The target is a cyclophilin TM1367-like domain-containing protein from Nitrososphaerota. The site is made mostly of loops and strands, with exposed aromatic and aliphatic side chains bordered by charged ones, and the binder is an antibody Fv.

Target sequence: MKRIINVVFLDLDNKNVRIELNDALSPKTFKAILDNLPVEVSINKWGEELYTDRTTIAVGQEDNAKTEVNELDVAYWPEGNALCLFYGPTPISKNGKIITYSPVNIIGKIVDSSNKDDILNQIKERAKVIIGKSI

Starting design: VH: QVQLVQSGAEVKKPGASVKVSCKASGYTFTAVFSHWVRQAPGQGLEWIGYIALEFGEAYYNQKFKNRVTMTRDTSTSTAYMELSRLRSEDTAVYYCARSYLDEDDYIWAMDIWGQGTTLTVSS VL: DIQMTQSPSSLSASVGDRVTITCKASESLGPFLRKYLNWYQQKPGKAPKLLIYAASSLQSGVPSRFSGSGSGTDFTLTISPVQAEDFATYYCQQQTPSSATFGAGTKLELK

The two are predicted to dock like this:
Amino acid sequence: MKRIINVVFLDLDNKNVRIELNDALSPKTFKAILDNLPVEVSINKWGEELYTDRTTIAVGQEDNAKTEVNELDVAYWPEGNALCLFYGPTPISKNGKIITYSPVNIIGKIVDSSNKDDILNQIKERAKVIIGKSI
Amino acid sequence: QVQLVQSGAEVKKPGASVKVSCKASGYTFTAVFSHWVRQAPGQGLEWIGYIALEFGEAYYNQKFKNRVTMTRDTSTSTAYMELSRLRSEDTAVYYCARSYLDEDDYIWAMDIWGQGTTLTVSS
Amino acid sequence: DIQMTQSPSSLSASVGDRVTITCKASESLGPFLRKYLNWYQQKPGKAPKLLIYAASSLQSGVPSRFSGSGSGTDFTLTISPVQAEDFATYYCQQQTPSSATFGAGTKLELK
């Protein structure tokens, strides 16, 4: 099952990142996210990862959780209750691999990365976002 | 031999700035993180921030965010911390420390420390 | 940020005693955040020294009389038996991507 959600950057002229969620790897997480949208939260930059502050979404680590992810993966970090957008390497990434702080439940992909540099360059440390179903 | 050697003691007046250096040897400089931690006389350890040495990106304790800048020079394997608008409360020993990452266990700990740099801020 | 509350602020012990030092996190640490809870020893006039990483893993070269344990919010460093060279201040520390937080320290004094 697939669903489109959006991350709207309130502090960046309502720039919008489209995410295609799917339930292939993390079906409990997929459901938990959809059941708890919309969320309004700050998002942080860590290298070329964006990750939210703690959300109301609560779900445990799933069997397919990874510490190594692909470019444009979207994931959920259980202990931080956070959505994570991996535009590229984190500060702990090595050998051409994107390494996560902690195991994450993979839940989808960023649909269009053409605005990557624009978004990453405009976020100094934090930004405010609303994450919701398709506008 | 893994070691961190810091620049020497500094005496500054209020309102000035200080830049402390931390030269690394014995490991791949860009593969780790450089932390800065201070200790005022008779007080505990206070984390200032770290710089991810490969990316050159720094992450600061909010208490210092507007007064601290961390940089590095990869050609000399040296990390720097600059603290501006100094006040008497900034009198402390300033340590740099390497944080080593072991990917198998997700270890992120300050395993090697510099000798410390004493900063005295007085009028 | 996760705050670390350390207790006691000081304690006295004799050589041969078993002592425990506690550190309480402001929120529960799950299995992966727990891996970034560390303990340091600092002797007067010296830089801190890593003792324990990942809450319970002994750093290389550290005597086995040091041990770490705990989960959730409550973490302990145990020294058993205490030796004369263990006179020092001990700090817990927690690391996240955006911050590191030290406890206020516990001074161990030999009687």

All structures were modelled, and the effect of each substitution on binding was assessed by computation rather than measured. Binder residues carry H: for the heavy chain or L: for the light chain, and target residues have no prefix. Numbering runs sequentially along each chain.

In the starting design, which served as the first lead, H:Trp108 and L:Pro97 each lay against both Trp46 and Tyr101. CDR-L1 covered Glu79 and the loop from Tyr101 to Pro103, while the heavy chain reached a nonpolar patch around Pro91 and Ile92.

## Mutant 1: H:Y50A

H:Y50A, in CDR-H2, was predicted to bind far worse than the starting design. H:Tyr50 had made a hydrogen bond to Trp46, and the alanine mutant could not be placed reliably on the target. Alanine lacks both the hydroxyl and the ring that positions it, so the substitution probably removed support for Trp46.

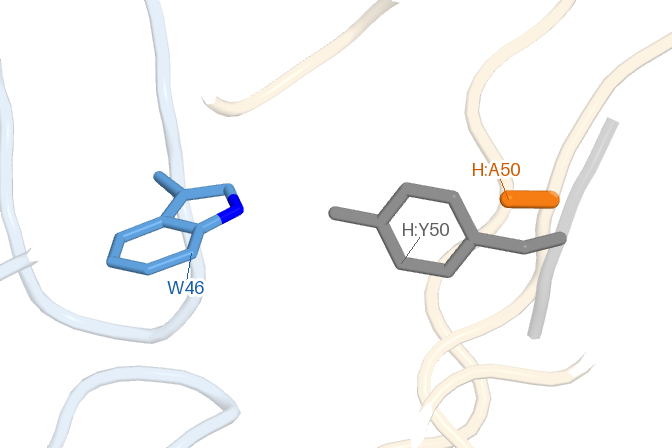
H:Y50A beside Trp46, with the old side chain in gray, the new one in orange and the target in blue. Throughout, dashed lines are the polar contacts of just the one model drawn; only those that persist from model to model count as bonds in the text.

## Mutant 2: L:P31N

The CDR-L1 substitution L:P31N brought a large predicted loss. L:Pro31 had only grazed Glu79, and the mutant's binding mode was uncertain, so contacts did not explain the drop. Proline restricts the backbone and may have held its neighbours, L:Phe32 and L:Leu33, against the target.

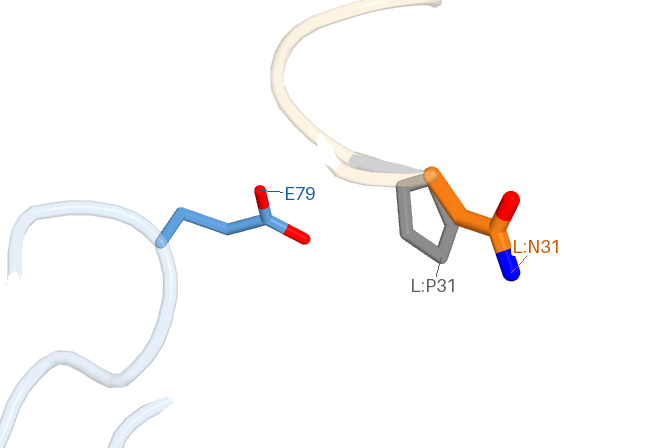
L:P31N, shown with Glu79.

## Mutant 3: L:P97L

With L:P97L in CDR-L3, the design ranked lower than the current lead. The proline ring had rested against Trp46 and Tyr101, and no dependable complex emerged with leucine. Leucine is also nonpolar, but its longer, more mobile side chain may have fitted these aromatic residues less well.

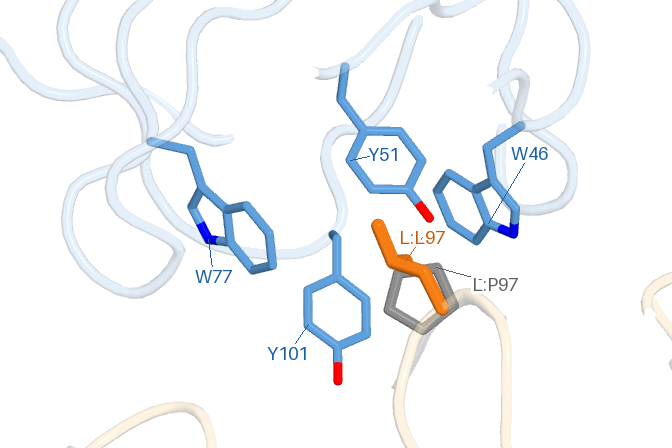
L:P97L among Trp46, Tyr51, Trp77 and Tyr101.

## Mutant 4: L:P31H

The predicted effect of L:P31H was negative, though less severe than that of asparagine. The model left it unclear whether histidine kept the proline's faint contact with Glu79. Losses with two different replacements suggested that the proline mattered for the shape of CDR-L1.

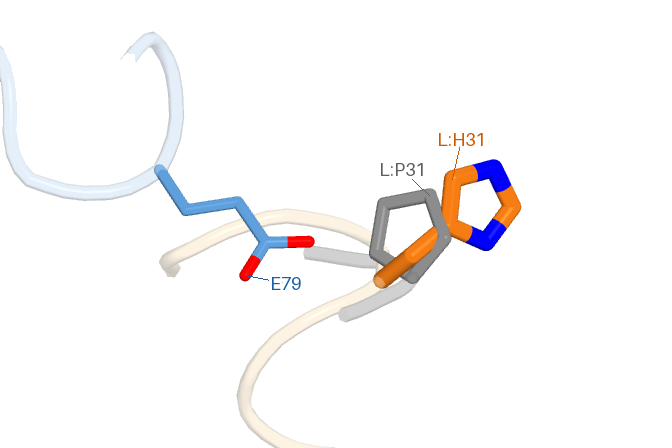
L:P31H, shown with Glu79.

## Mutant 5: H:Y106E

H:Y106E, in CDR-H3, ranked far lower than the current lead. H:Tyr106 had no consistent target contact in that lead, and the mutant had no well-defined placement, so the contacts offered no explanation. Exchanging a large aromatic ring for another negative charge might have disturbed this already acidic loop.

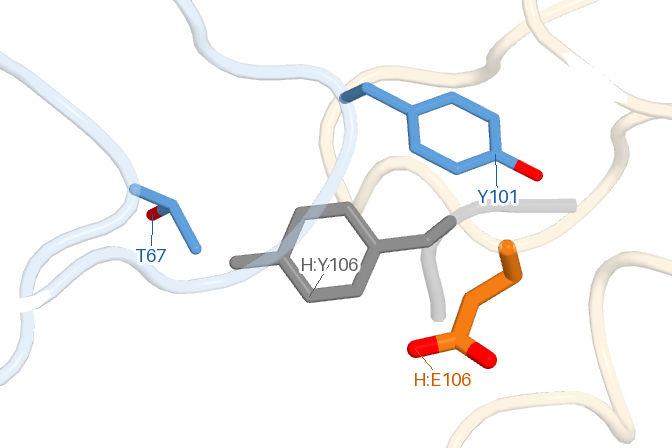
H:Y106E laid onto the earlier design's pose, with Thr67 and Tyr101.

## Mutant 6: L:S98Q

L:S98Q, in CDR-L3, left predicted binding about unchanged and was not carried forward. Serine had scarcely reached Tyr51, whereas glutamine formed hydrogen bonds to Tyr51 and the backbone of Lys45. These bonds may only have repaid the cost of ordering a flexible polar side chain and taking it out of water.

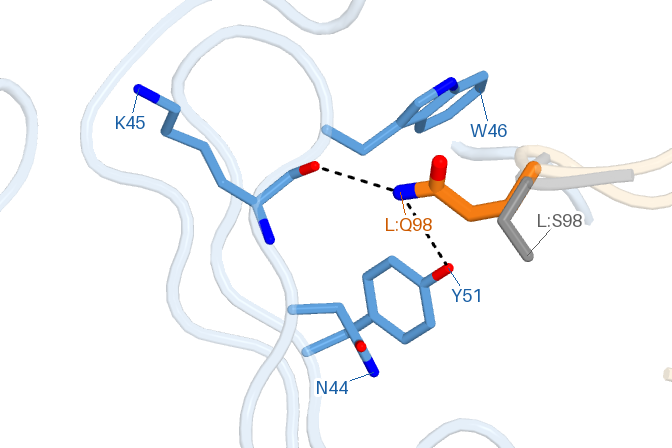
L:S98Q with Asn44, Lys45, Trp46 and Tyr51.

## Mutant 7: L:F32L and L:Y36L

Together, the CDR-L1 substitutions L:F32L and L:Y36L gave a large predicted loss. L:Phe32 had lain against Glu79, Ser102 and Pro103, with its backbone hydrogen-bonded to Glu79, and L:Tyr36 had leaned on Tyr101. The mutant's contacts could not be assigned with confidence. Leucine may be a poor substitute for a broad, flat ring on this surface, but the loss could not be attributed to either substitution alone.

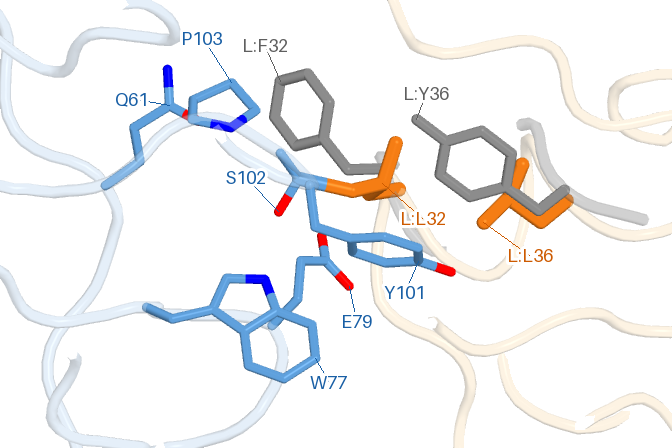
L:F32L and L:Y36L with Trp77, Glu79, Tyr101, Ser102 and Pro103.

## Mutant 8: L:P97S

The L:P97S mutant was predicted to bind far worse than the current lead. Proline had bridged Trp46 and Tyr101, and the serine version settled into no clear arrangement on the target. Serine gives up nonpolar surface as well as rigidity, which could be why it fared worse than leucine.

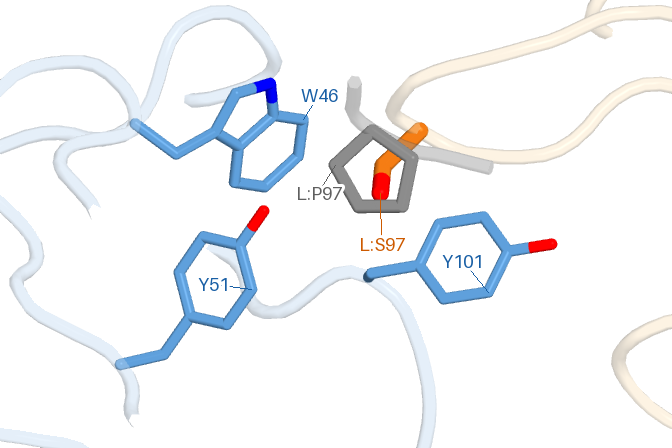
L:P97S beside Trp46, Tyr51 and Tyr101.

## Mutant 9: L:L33E

L:L33E, in CDR-L1, had a strongly negative predicted effect. L:Leu33 had packed against Glu79 and Tyr101 and made a backbone hydrogen bond to Glu79. The mutant gave no trustworthy structure of the complex, but a carboxylate here would plausibly repel Glu79 and cover the tyrosine ring poorly.

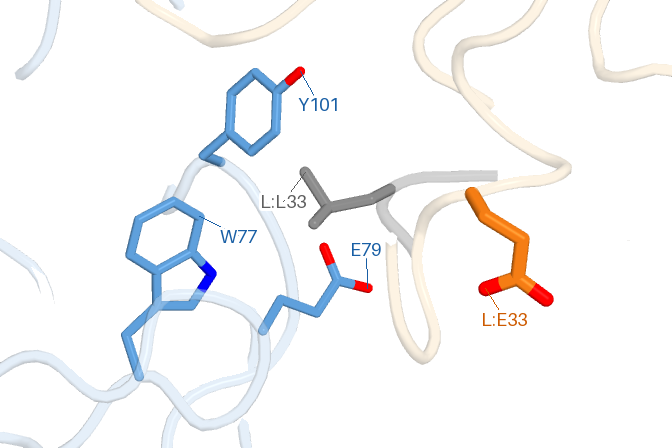
L:L33E with Trp77, Glu79 and Tyr101.

## Mutant 10: L:G30K

L:G30K, also in CDR-L1, ranked far below the current lead. L:Gly30 had made only marginal contact with Glu79. Lysine could in principle pair with that acid, yet no convincing binding mode was found. The loop may have needed glycine's backbone freedom or lacked room for a long side chain.

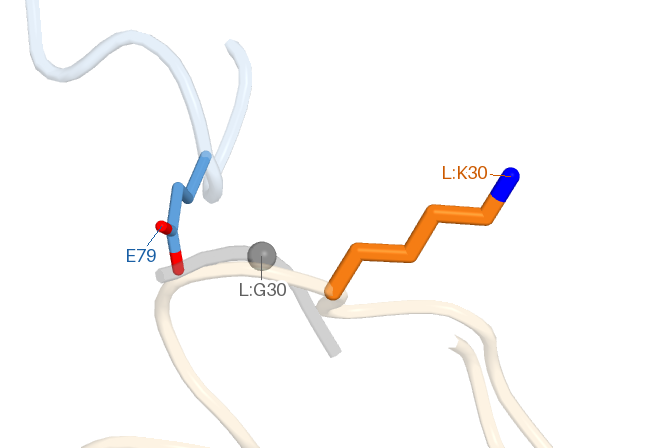
L:G30K laid onto the earlier design's pose, with Glu79.

## Mutant 11: L:L33N

L:L33N was a predicted loss, though a smaller one than L:L33E. Leucine had covered Glu79 and Tyr101, while the position of asparagine remained uncertain. Both polar replacements probably sacrificed nonpolar packing, and the charge of glutamate may have added a further penalty.

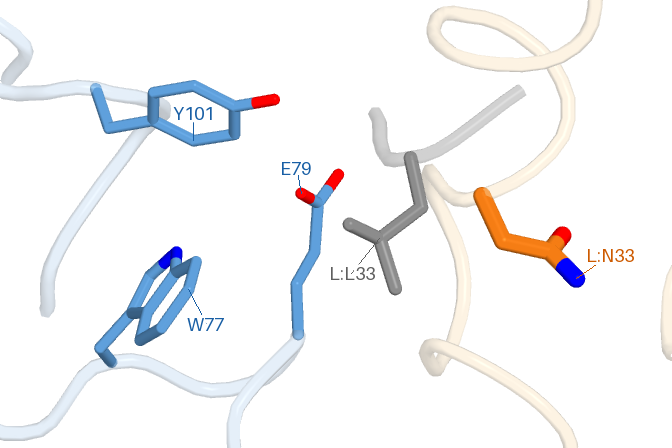
L:L33N with Trp77, Glu79 and Tyr101.

## Mutant 12: H:L101F

H:L101F, in CDR-H3, was predicted to bind far better and became the current lead. Both leucine and phenylalanine packed against Ile92, so no new partner accounted for the size of the gain. The larger, flatter side chain may have filled the space beside this nonpolar residue more completely.

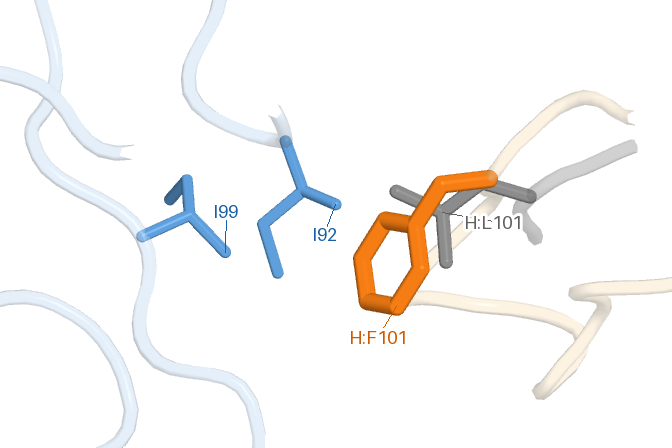
H:L101F beside Ile92 and Ile99.

## Mutant 13: L:S98R

Added to the lead carrying H:L101F, L:S98R ranked higher and was kept. Where serine had just brushed Tyr51, arginine lay against it, hydrogen-bonded to the backbone of Lys45 and formed a salt bridge with Glu125. Glutamine had reached the same backbone without a predicted gain, so arginine's charge or its packing probably made the difference, although the two were tried in different leads.

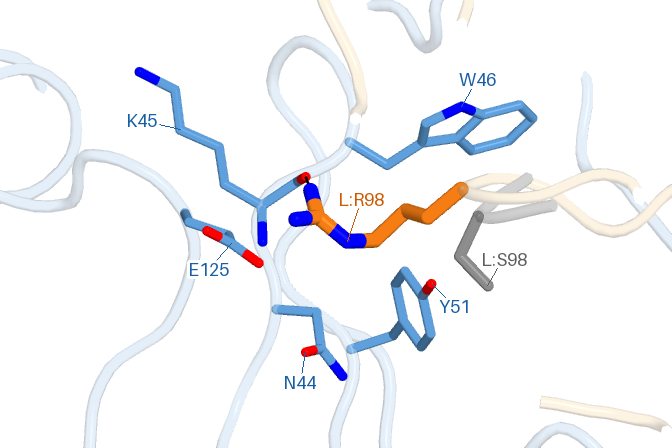
L:S98R with Asn44, Lys45, Trp46, Tyr51 and Glu125.

## Mutant 14: L:Q95L and L:T96G

The CDR-L3 pair L:Q95L and L:T96G produced a predicted gain, and both joined the current lead. Local contacts stayed the same: L:Leu95 kept the backbone hydrogen bond to Tyr101, and L:Gly96, like the threonine, only skimmed that residue.

Elsewhere, H:Phe101 gained contact with Ile99, and the framework residue H:Lys65 packed against Glu125, recovering a salt bridge seen in the starting design. H:Phe55 lost its contacts with Pro89, Thr90 and Pro91. The pair may have shifted how the Fv sat on the target, but neither substitution was tested alone.

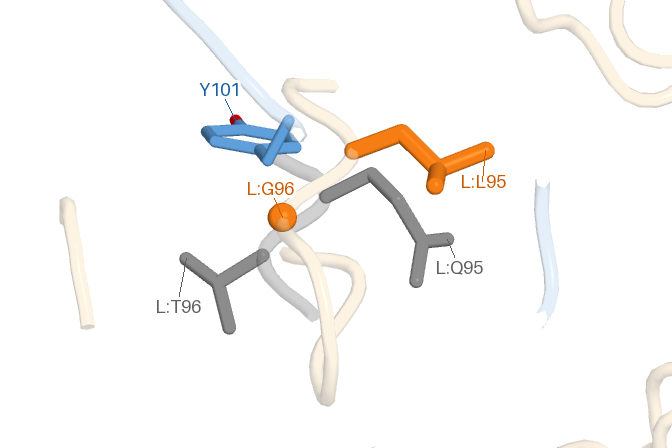
L:Q95L and L:T96G beside Tyr101.

## Mutant 15: L:P97S

L:P97S, now made in the lead with the altered CDR-L3, again ranked far lower. This time serine kept the proline's backbone hydrogen bond to Trp46 and its packing against Trp46 and Tyr101, so the local partners did not explain the loss.

Farther away, H:Lys65 parted from Glu125 and H:Phe101 from Ile99. H:Phe55 regained Pro91, and the backbones of L:Phe32 and L:Leu33 again bonded to Glu79. This partial return to the starting contacts suggested that proline's rigidity helped set the orientation of the whole Fv.

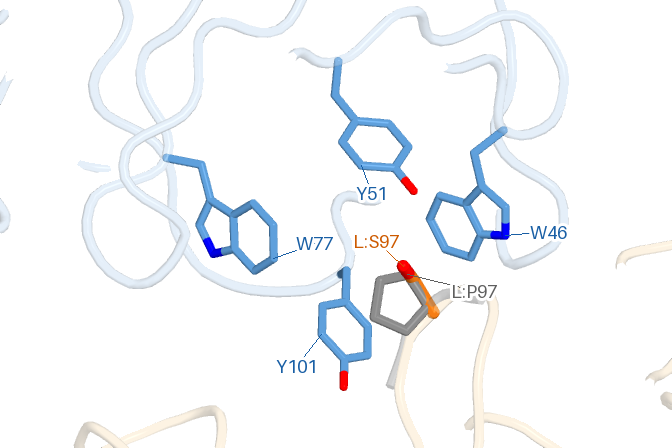
L:P97S among Trp46, Tyr51, Trp77 and Tyr101.

## Mutant 16: H:Y106L

H:Y106L was predicted to bind far worse than the current lead. In this lead, H:Tyr106 hydrogen-bonded to both the side chain and backbone of Thr67 and rested against Thr67 and Ile99. Leucine made no lasting contact, and nearby H:Trp108 lost its packing against Trp46. Tyrosine's reach and hydroxyl seemed necessary for engaging Thr67. Since glutamate had also ranked far lower when those contacts were absent, the ring may have supported CDR-H3 itself too.

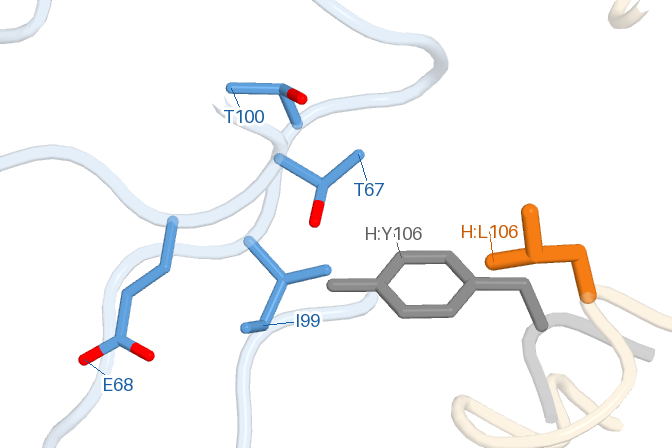
H:Y106L with Thr67, Glu68, Ile99 and Thr100.

## The resulting design

Mutant 14 ranked highest overall and was predicted to bind far better than the starting design, with a confidently modelled interface. It carried H:L101F, L:Q95L, L:T96G and L:S98R.

Final sequence: VH: QVQLVQSGAEVKKPGASVKVSCKASGYTFTAVFSHWVRQAPGQGLEWIGYIALEFGEAYYNQKFKNRVTMTRDTSTSTAYMELSRLRSEDTAVYYCARSYFDEDDYIWAMDIWGQGTTLTVSS VL: DIQMTQSPSSLSASVGDRVTITCKASESLGPFLRKYLNWYQQKPGKAPKLLIYAASSLQSGVPSRFSGSGSGTDFTLTISPVQAEDFATYYCQQLGPRSATFGAGTKLELK

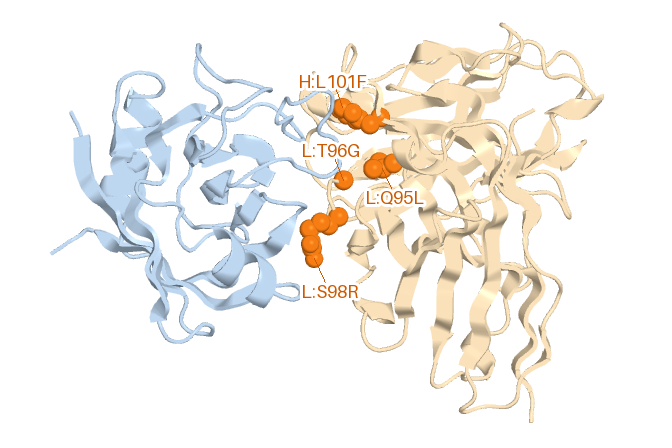
The whole final complex, with the target in pale blue, the binder in pale orange and side chains that differ from the start as orange spheres.

## What the predictions favored

The predictions favored aromatic and nonpolar cover for Trp46 and Tyr101. This came from a rigid proline at L:97, a hydrogen-bonding tyrosine at H:50 and a leucine at L:33, supported by H:Tyr59 and H:Trp108, which were never varied. The rings of L:Phe32 and L:Tyr36 were preferred to leucines, at least as a pair. In CDR-H3, the preferred residues were phenylalanine at H:101, against Ile92 and Ile99, and tyrosine at H:106, reaching Thr67.

In CDR-L3, leucine at L:95 and glycine at L:96 were favored together. Arginine was favored at L:98, where in the final model it bonded to the Lys45 backbone and lay against Trp46 and Tyr51, without its earlier salt bridge. The final charge pairs, none tested by substitution, were H:Lys65 with Glu125, H:Glu103 with Lys94 and L:Glu27 with Arg54.

The predictions argued against polar residues at L:33, against removing the tyrosines at H:50 and H:106, and against replacing L:Pro97. They also favored leaving L:Gly30 and L:Pro31 alone, probably for the sake of loop shape, even though both made little contact with the target.